# Interface mutations in a minibinder against a Helcococcus SGNH esterase domain protein

The target is an SGNH hydrolase-type esterase domain-containing protein from Helcococcus, and the sequence shown may be a single domain of it. The binder is a 76-residue minibinder.

Target sequence: MKITVIGDSITEYNYRAKKNWVMYLDDINDTKIQNLGISGTGFAKKDPYINRIGLINGDVELIGVAVSFNDLNIELPIGEIDDFEEKSLMGYLNRFVAKLLEIHSDKKIIFYVQNVWSMYRPGKSRSDEYISKVEQVCQRKNIDFYTEMYYEDKDLRPWEWENRLLYFTSDNEELGDTGLVDDVHPNSEGHRVIAKKLRKYFGI

Starting binder sequence: MIKSIEDFIKILSGDLEDYEVMYDYLEENVDNLTSEELQEVYEVIQAIMDDGKGSEEFREMAKAFHKLMKRAIRKR

Structure prediction before any mutation:
């Protein structure tokens, strides 16, 4: 299966981890994944996801979109689910979805959450509103949005010390990062857990 | 030389030099440490690493200790 993924630092290759979740999925059978992850990005951030739609390989069967929490680090209102102007997060989201469907209407598109909150996150109430409204936009557009990792994940909670040791202590010796702890960016083993949780959504 | 987990933690927090002796103690005892004792070892290592002052040698030791502690956690 040929797949393109769009995402942020958790999707981008070779951060804190020798092997990320995209690479674990790319190893499966005849799977080929174009990785369009860029650190620090989202729907409304500088270098927004919409700019990558033109980079999606024409022969892919599936487009995966990681819903990023980076957008919650800017002073922009979440907005309403039918917003279309670049005045709210929902406006940027709807522009992205509209362009994606215009160009790739014949492809399967999925949205998913790829990570849980760090202990330094901007706030549960704002995050709940954001994810709920992304769900409503996806539902209106018949896009599957997999939110299990946001609401139900127990394995990748970086505020629990065992999980920080197991999944958030860097194992990337190629970058000299071994032993550094990052409560946002998982190590290779954390990425393996993410890959196992997301695999079923890709149908691989 | 190291007679208890309290001695281990005290040495770890101080002027740490005998990494091989420290590793041998932890390897022999890690499976029998309580979750609180393991957490305290982890938090001391993390405090030194977060201070940004850990030597390259300390980082290699921390990596080895993390591996032992991960093994112990996974058995539970």

The site on the target combines helical residues (Trp161, Glu162, Arg164, Leu165, Leu166 and Glu189) with loop residues (Thr169, Asp177 through Val181, and Asn187). The binder meets it with helices 3 and 4.

All structures here, and every gain, loss or tie, are computational estimates rather than measurements. Mutations are always in the binder, and each variant is compared with its parent sequence, the best design up to that point.

## 1. K63H/M69E/I73P

All three mutations fall in helix 4. Binder Lys63 grazes target Thr178, Met69 rests against target Leu165, and Ile73 contacts target Trp161 and Glu162.

The variant ranks far lower than the parent sequence and is dropped. No reliable binding pose emerges. Proline may disrupt the helix, and glutamate may be poorly tolerated beside a leucine, but the effects cannot be separated.

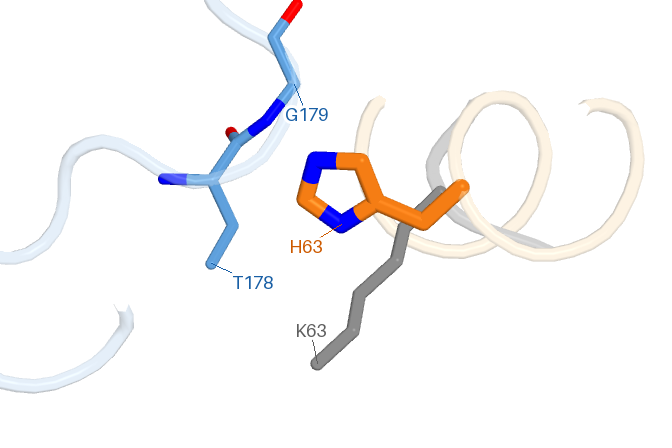
K63H is overlaid on the parent's pose near target Thr178 and Gly179, with the old side chain gray, the new one orange and target residues blue. These views use one predicted model apiece and draw its polar contacts as dashes; some don't hold up in repeat predictions, and the text doesn't count them.

## 2. I73E

This variant changes only Ile73, the helix 4 residue lying against target Trp161 and Glu162.

It ranks far lower, with no dependable pose, and the parent sequence stays. Glutamate probably removes nonpolar packing from the tryptophan while placing a negative charge next to target Glu162.

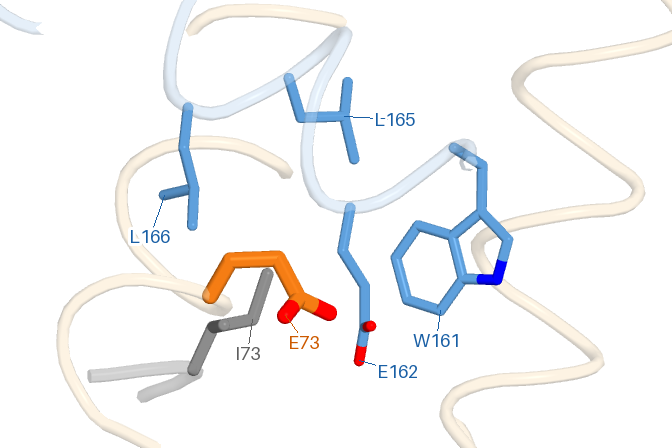
I73E is shown with target Trp161, Glu162, Leu165 and Leu166.

## 3. L38V/K70V/I73S

Leu38 in helix 3 contacts target Trp161. In helix 4, Lys70 lies across target Leu165 and Leu166, and Ile73 meets target Trp161 and Glu162.

The combination ranks much lower and is discarded. The binder can no longer be placed with confidence. All three side chains become shorter, which plausibly uncovers the target's hydrophobic patch, although no single mutation can be blamed.

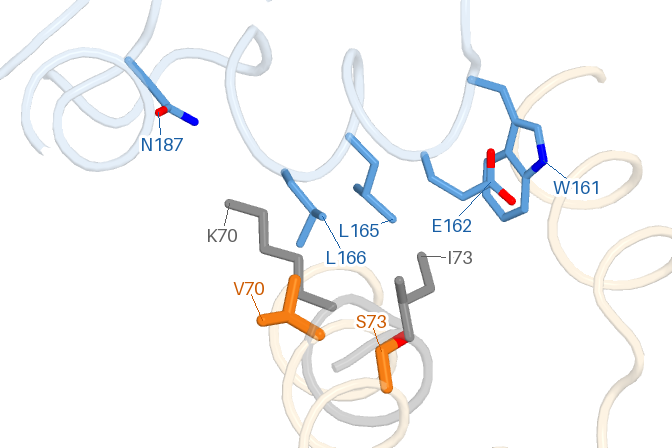
K70V and I73S are overlaid on the parent's pose beside target Trp161, Glu162, Leu165, Leu166 and Asn187.

## 4. M69Y

Tyrosine replaces Met69, which reaches from helix 4 to target Leu165.

The result ranks far lower, leaving the parent sequence in place. There is no trustworthy pose to inspect, but a rigid, bulky ring may not fit the space that a flexible methionine occupies.

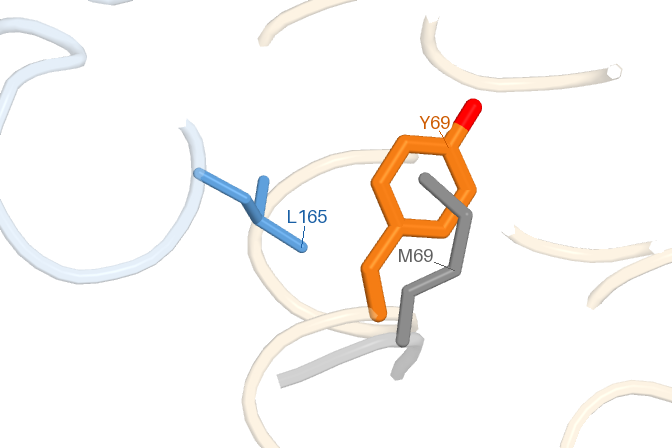
M69Y is shown next to target Leu165.

## 5. Q46N

Gln46 in helix 3 sits against Val181 in the target's loop. Asparagine keeps the amide and is one methylene shorter.

This variant ranks higher and becomes the parent sequence. Asn46 still contacts target Val181, while the salt bridge between binder Arg74 and target Glu189 disappears. The shorter side chain may fit better against the loop, though the contacts do not explain the gain. The salt bridge appears dispensable.

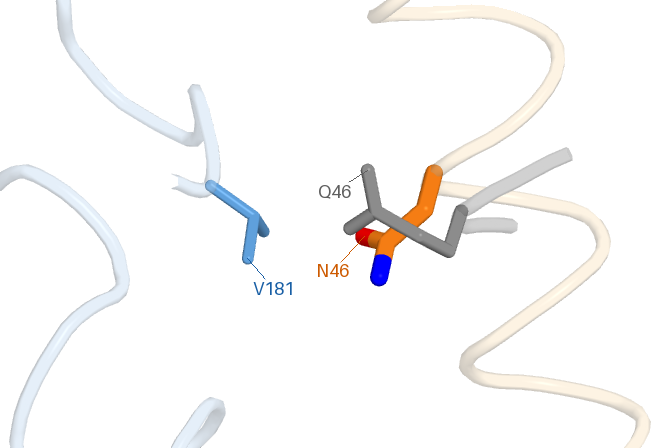
Q46N is shown next to target Val181.

## 6. R59Q

In the new parent sequence, Arg59 of helix 4 hydrogen-bonds to the backbone of target Gly176 and Thr178.

With glutamine there, the rank is about the same, and the mutation is not kept. Gln59 rests against target Thr178 without those hydrogen bonds. Either they contribute little, perhaps because water competes for them, or the new packing compensates.

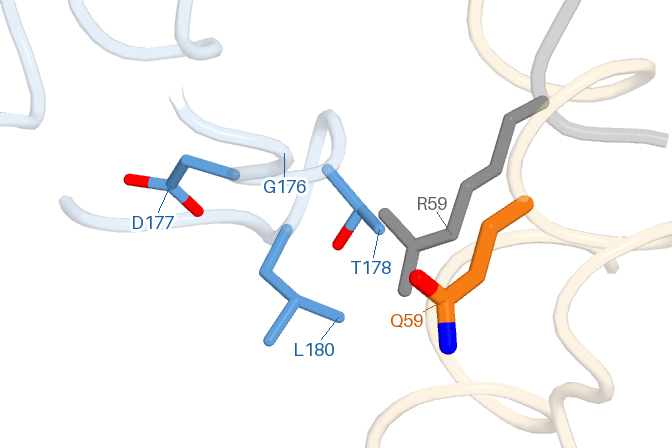
R59Q is shown with target Gly176, Asp177, Thr178 and Leu180.

## 7. K63L

Leucine replaces Lys63, a helix 4 residue in contact with target Thr178.

The variant ranks level with the parent sequence, which is retained. Leu63 touches target Glu173 as well as Thr178. Extra nonpolar contact with these polar loop residues seems to offer little.

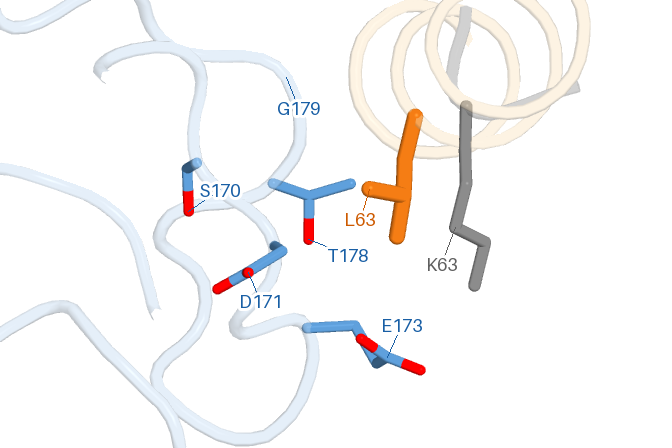
K63L is shown with target Ser170, Asp171, Glu173, Thr178 and Gly179.

## 8. Q39E

Gln39 in helix 3 lies against target Trp161. Glutamate has a similar shape but carries a negative charge.

The rank is essentially unchanged, so Gln39 stays. Glu39 keeps the contact, and binder Ser35 gains a hydrogen bond to the same tryptophan. The packing probably relies on the methylene groups that both side chains share.

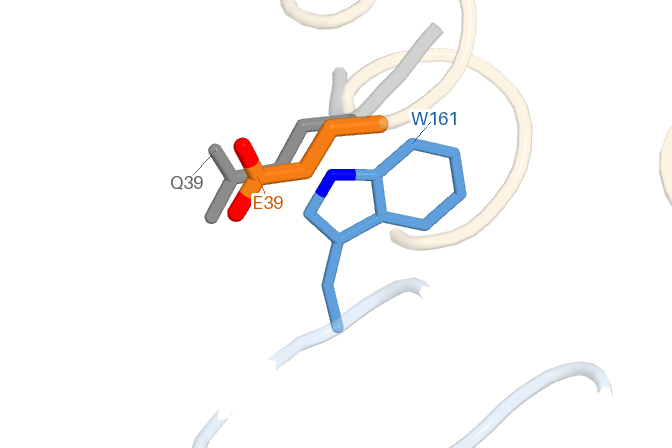
Q39E is shown beside target Trp161.

## 9. Q39P/Y42M/M69L

In helix 3, Gln39 contacts target Trp161, while Tyr42 spans target Trp161, Arg164, Leu165 and Val181 and hydrogen-bonds to the Leu165 backbone. Met69 in helix 4 only brushes target Leu165 in this parent sequence.

Together the mutations rank far lower, and none is carried forward. No reliable pose is found. Proline may distort helix 3, and losing the aromatic ring may undo a broad contact, but neither effect is isolated from the other or from M69L.

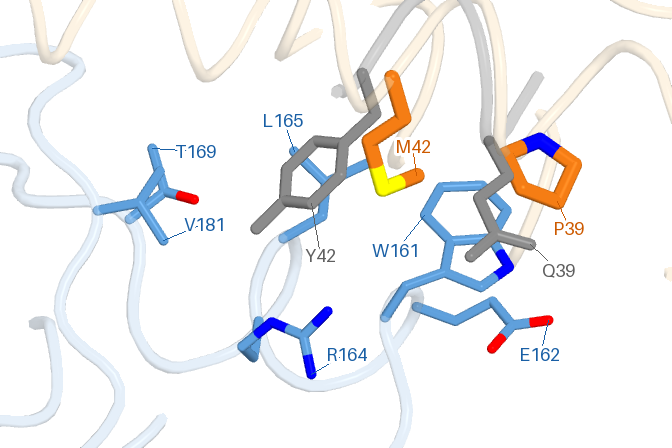
Y42M and Q39P are overlaid on the parent's pose with target Trp161, Glu162, Arg164, Leu165, Thr169 and Val181.

## 10. S35N/Y42F/H66L

Ser35 in helix 3 lightly touches target Trp161 and Glu162. Binder Tyr42 covers the middle of the site and hydrogen-bonds to the backbone of target Leu165. His66 in helix 4 contacts target Leu165, Thr169 and Gly179.

The variant ranks about even with the parent sequence and is set aside. Asn35 remains marginal, Phe42 keeps the ring contacts without the hydrogen bond, and Leu66 retains target Leu165 and Thr169 but loses Gly179. The mutations could each be neutral, or their effects could cancel.

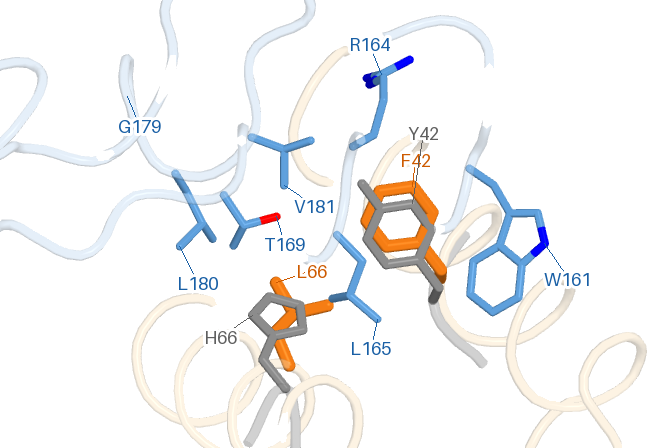
Y42F and H66L are shown with target Trp161, Arg164, Leu165, Thr169, Gly179, Leu180 and Val181.

## 11. S35M

Methionine replaces Ser35, which skims target Trp161 and Glu162 from helix 3.

This variant ranks lower, and serine is kept. Met35 makes fuller contact with both target residues, but binder Ile73 loses its contact with target Glu162. The larger side chain may gain its packing by displacing an existing interaction.

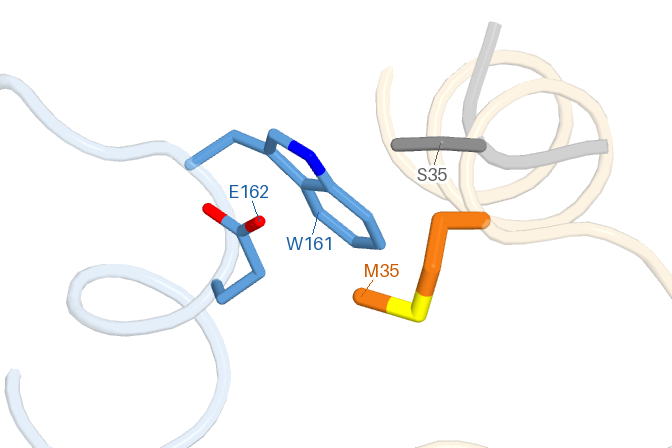
S35M is shown with target Trp161 and Glu162.

## 12. Q39A

Gln39, on helix 3 against target Trp161, has its side chain cut back to a methyl group.

The alanine variant ranks lower and is not adopted. Ala39 still touches the tryptophan, and binder Ser35 gains a hydrogen bond to it, but binder His66 loses contact with target Thr169. Since glutamate is tolerated here, the likely cause is the shorter side chain, which may cover less of the ring and let the binder shift.

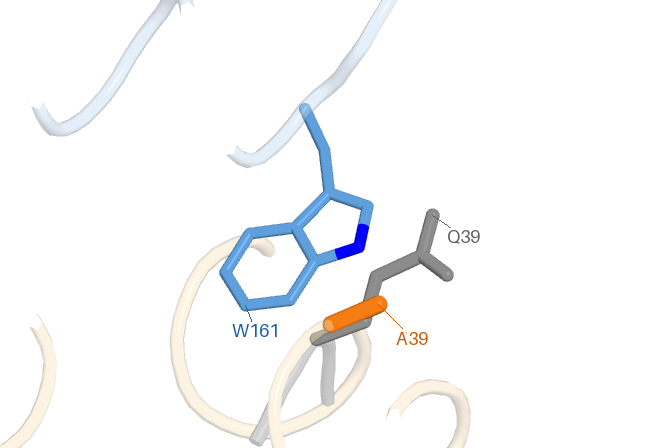
Q39A is shown beside target Trp161.

## 13. Y42F

This mutation removes only the hydroxyl of Tyr42. That helix 3 residue contacts target Trp161, Arg164, Leu165 and Val181 and hydrogen-bonds to the Leu165 backbone.

On its own, Y42F ranks higher, and it joins Q46N in the parent sequence. Phe42 keeps the same packing partners and gives up the hydrogen bond. In this largely nonpolar setting, burying a hydroxyl may cost more than the bond returns. The tie in variant 10 now suggests that S35N, H66L or both offset the benefit.

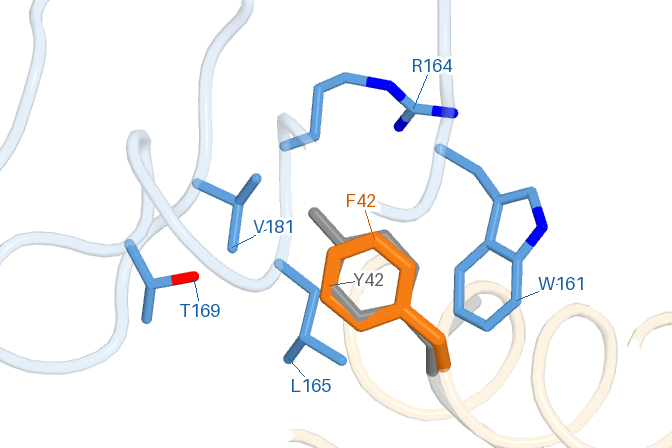
Y42F is shown with target Trp161, Arg164, Leu165, Thr169 and Val181.

## 14. I11K/E56P/I73V

Ile11 in helix 1 and Glu56 in helix 4 have no consistent contact with the target. Ile73, further along helix 4, meets target Trp161 and Glu162.

The variant ranks higher, and all three mutations enter the parent sequence. Lys11 and Pro56 likewise lack stable target contacts, while Val73 keeps both partners and adds target Leu166. Unlike glutamate or serine, valine remains branched and nonpolar, and its smaller size may let the helix settle closer. The other two mutations could act through the binder's fold, so the gain cannot be assigned to I73V alone.

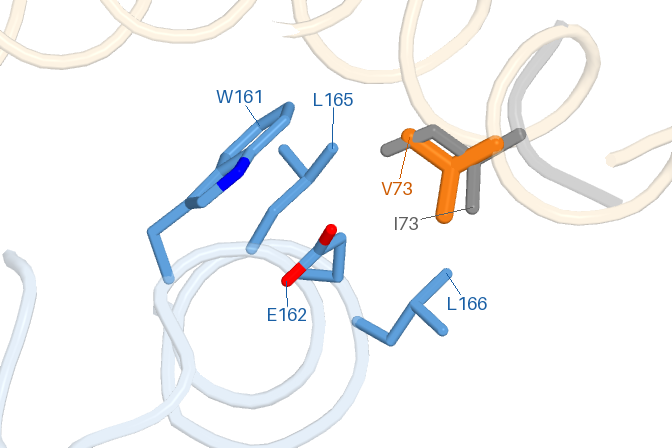
I73V is shown with target Trp161, Glu162, Leu165 and Leu166.

## 15. Q39K

Lysine brings a positive charge to the helix 3 position where Gln39 contacts target Trp161.

The rank hardly moves, and the parent sequence stands. Lys39 maintains the contact. Glutamine, glutamate and lysine all serve while alanine falls short, which suggests that length matters more than charge here.

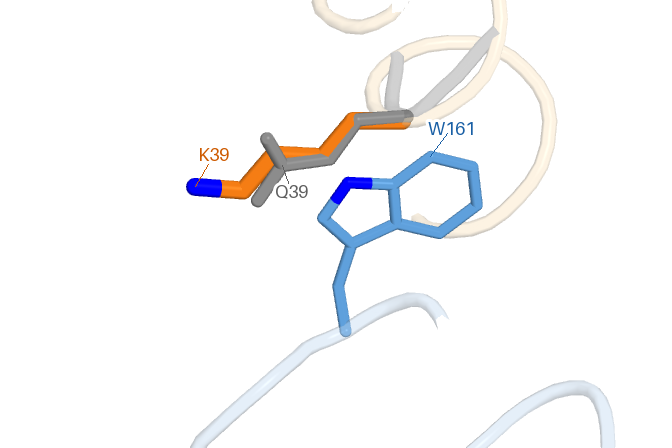
Q39K is shown beside target Trp161.

## 16. I9K/S35T/M69L

Ile9 in helix 1 makes no lasting target contact. Ser35 in helix 3 grazes target Trp161 and Glu162, and Met69 in helix 4 rests on target Leu165.

This combination ranks lower and is rejected. Thr35 sits against target Trp161, Leu69 keeps target Leu165, and binder Lys63 gains contact with target Thr178. These contacts do not account for the decline. Lys9 might disturb the binder's own packing, or a branched side chain might fit less well at position 35 or 69.

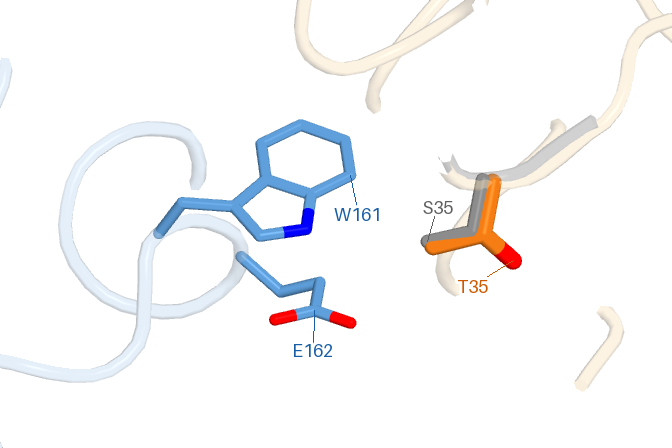
S35T is shown with target Trp161 and Glu162.

## The final design

The best design overall is variant 14, which carries I11K/Y42F/Q46N/E56P/I73V relative to the start. It ranks far higher than the starting binder, and its interface is predicted with confidence.

Final binder sequence: MIKSIEDFIKKLSGDLEDYEVMYDYLEENVDNLTSEELQEVFEVINAIMDDGKGSPEFREMAKAFHKLMKRAVRKR

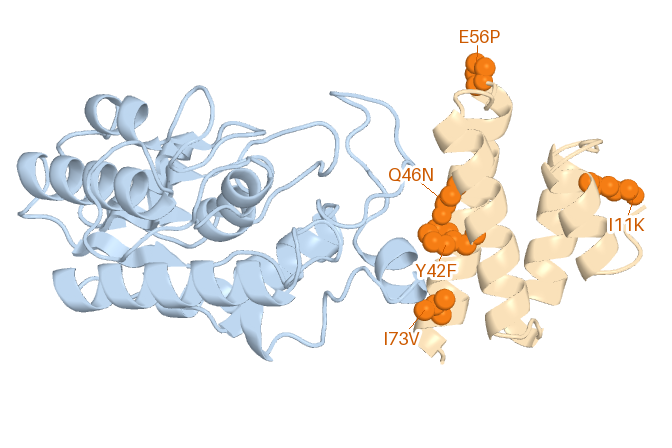
The final complex is shown with the target pale blue, the binder pale orange and the side chains that differ from the start as orange spheres.

## What the predictions favor

The predictions favor close, nonpolar coverage of target Trp161, Leu165, Leu166 and Val181. On binder helix 3, position 42 bridges the target's helix and loop, and phenylalanine is preferred to tyrosine. Leu38 and a long side chain at position 39, charged or neutral, cover target Trp161. Asparagine is preferred to glutamine at position 46, against target Val181.

On helix 4, the favored arrangement has a flexible Met69 against target Leu165 and a branched nonpolar residue, valine or isoleucine, at position 73. Binder His66, Lys70 and Arg74 complete the cover over target Leu165 and Leu166. Around this core, binder Glu43 forms a salt bridge with target Arg164 and binder Met49 contacts target Leu180, though neither is tested by mutation. Binder Lys63 hydrogen-bonds to target Thr178, but positions 59 and 63 both tolerate the single substitutions tried.

The changes to avoid are glutamate at position 73, tyrosine at 69, methionine at 35 and alanine at 39. Proline at 39 or 73 and the joint shortening of residues 38, 70 and 73 are also suspect, although that evidence comes only from combined mutations. Overall, predicted binding appears to depend more on well-sized side chains over the hydrophobic patch than on added hydrogen bonds or contacts at its edge.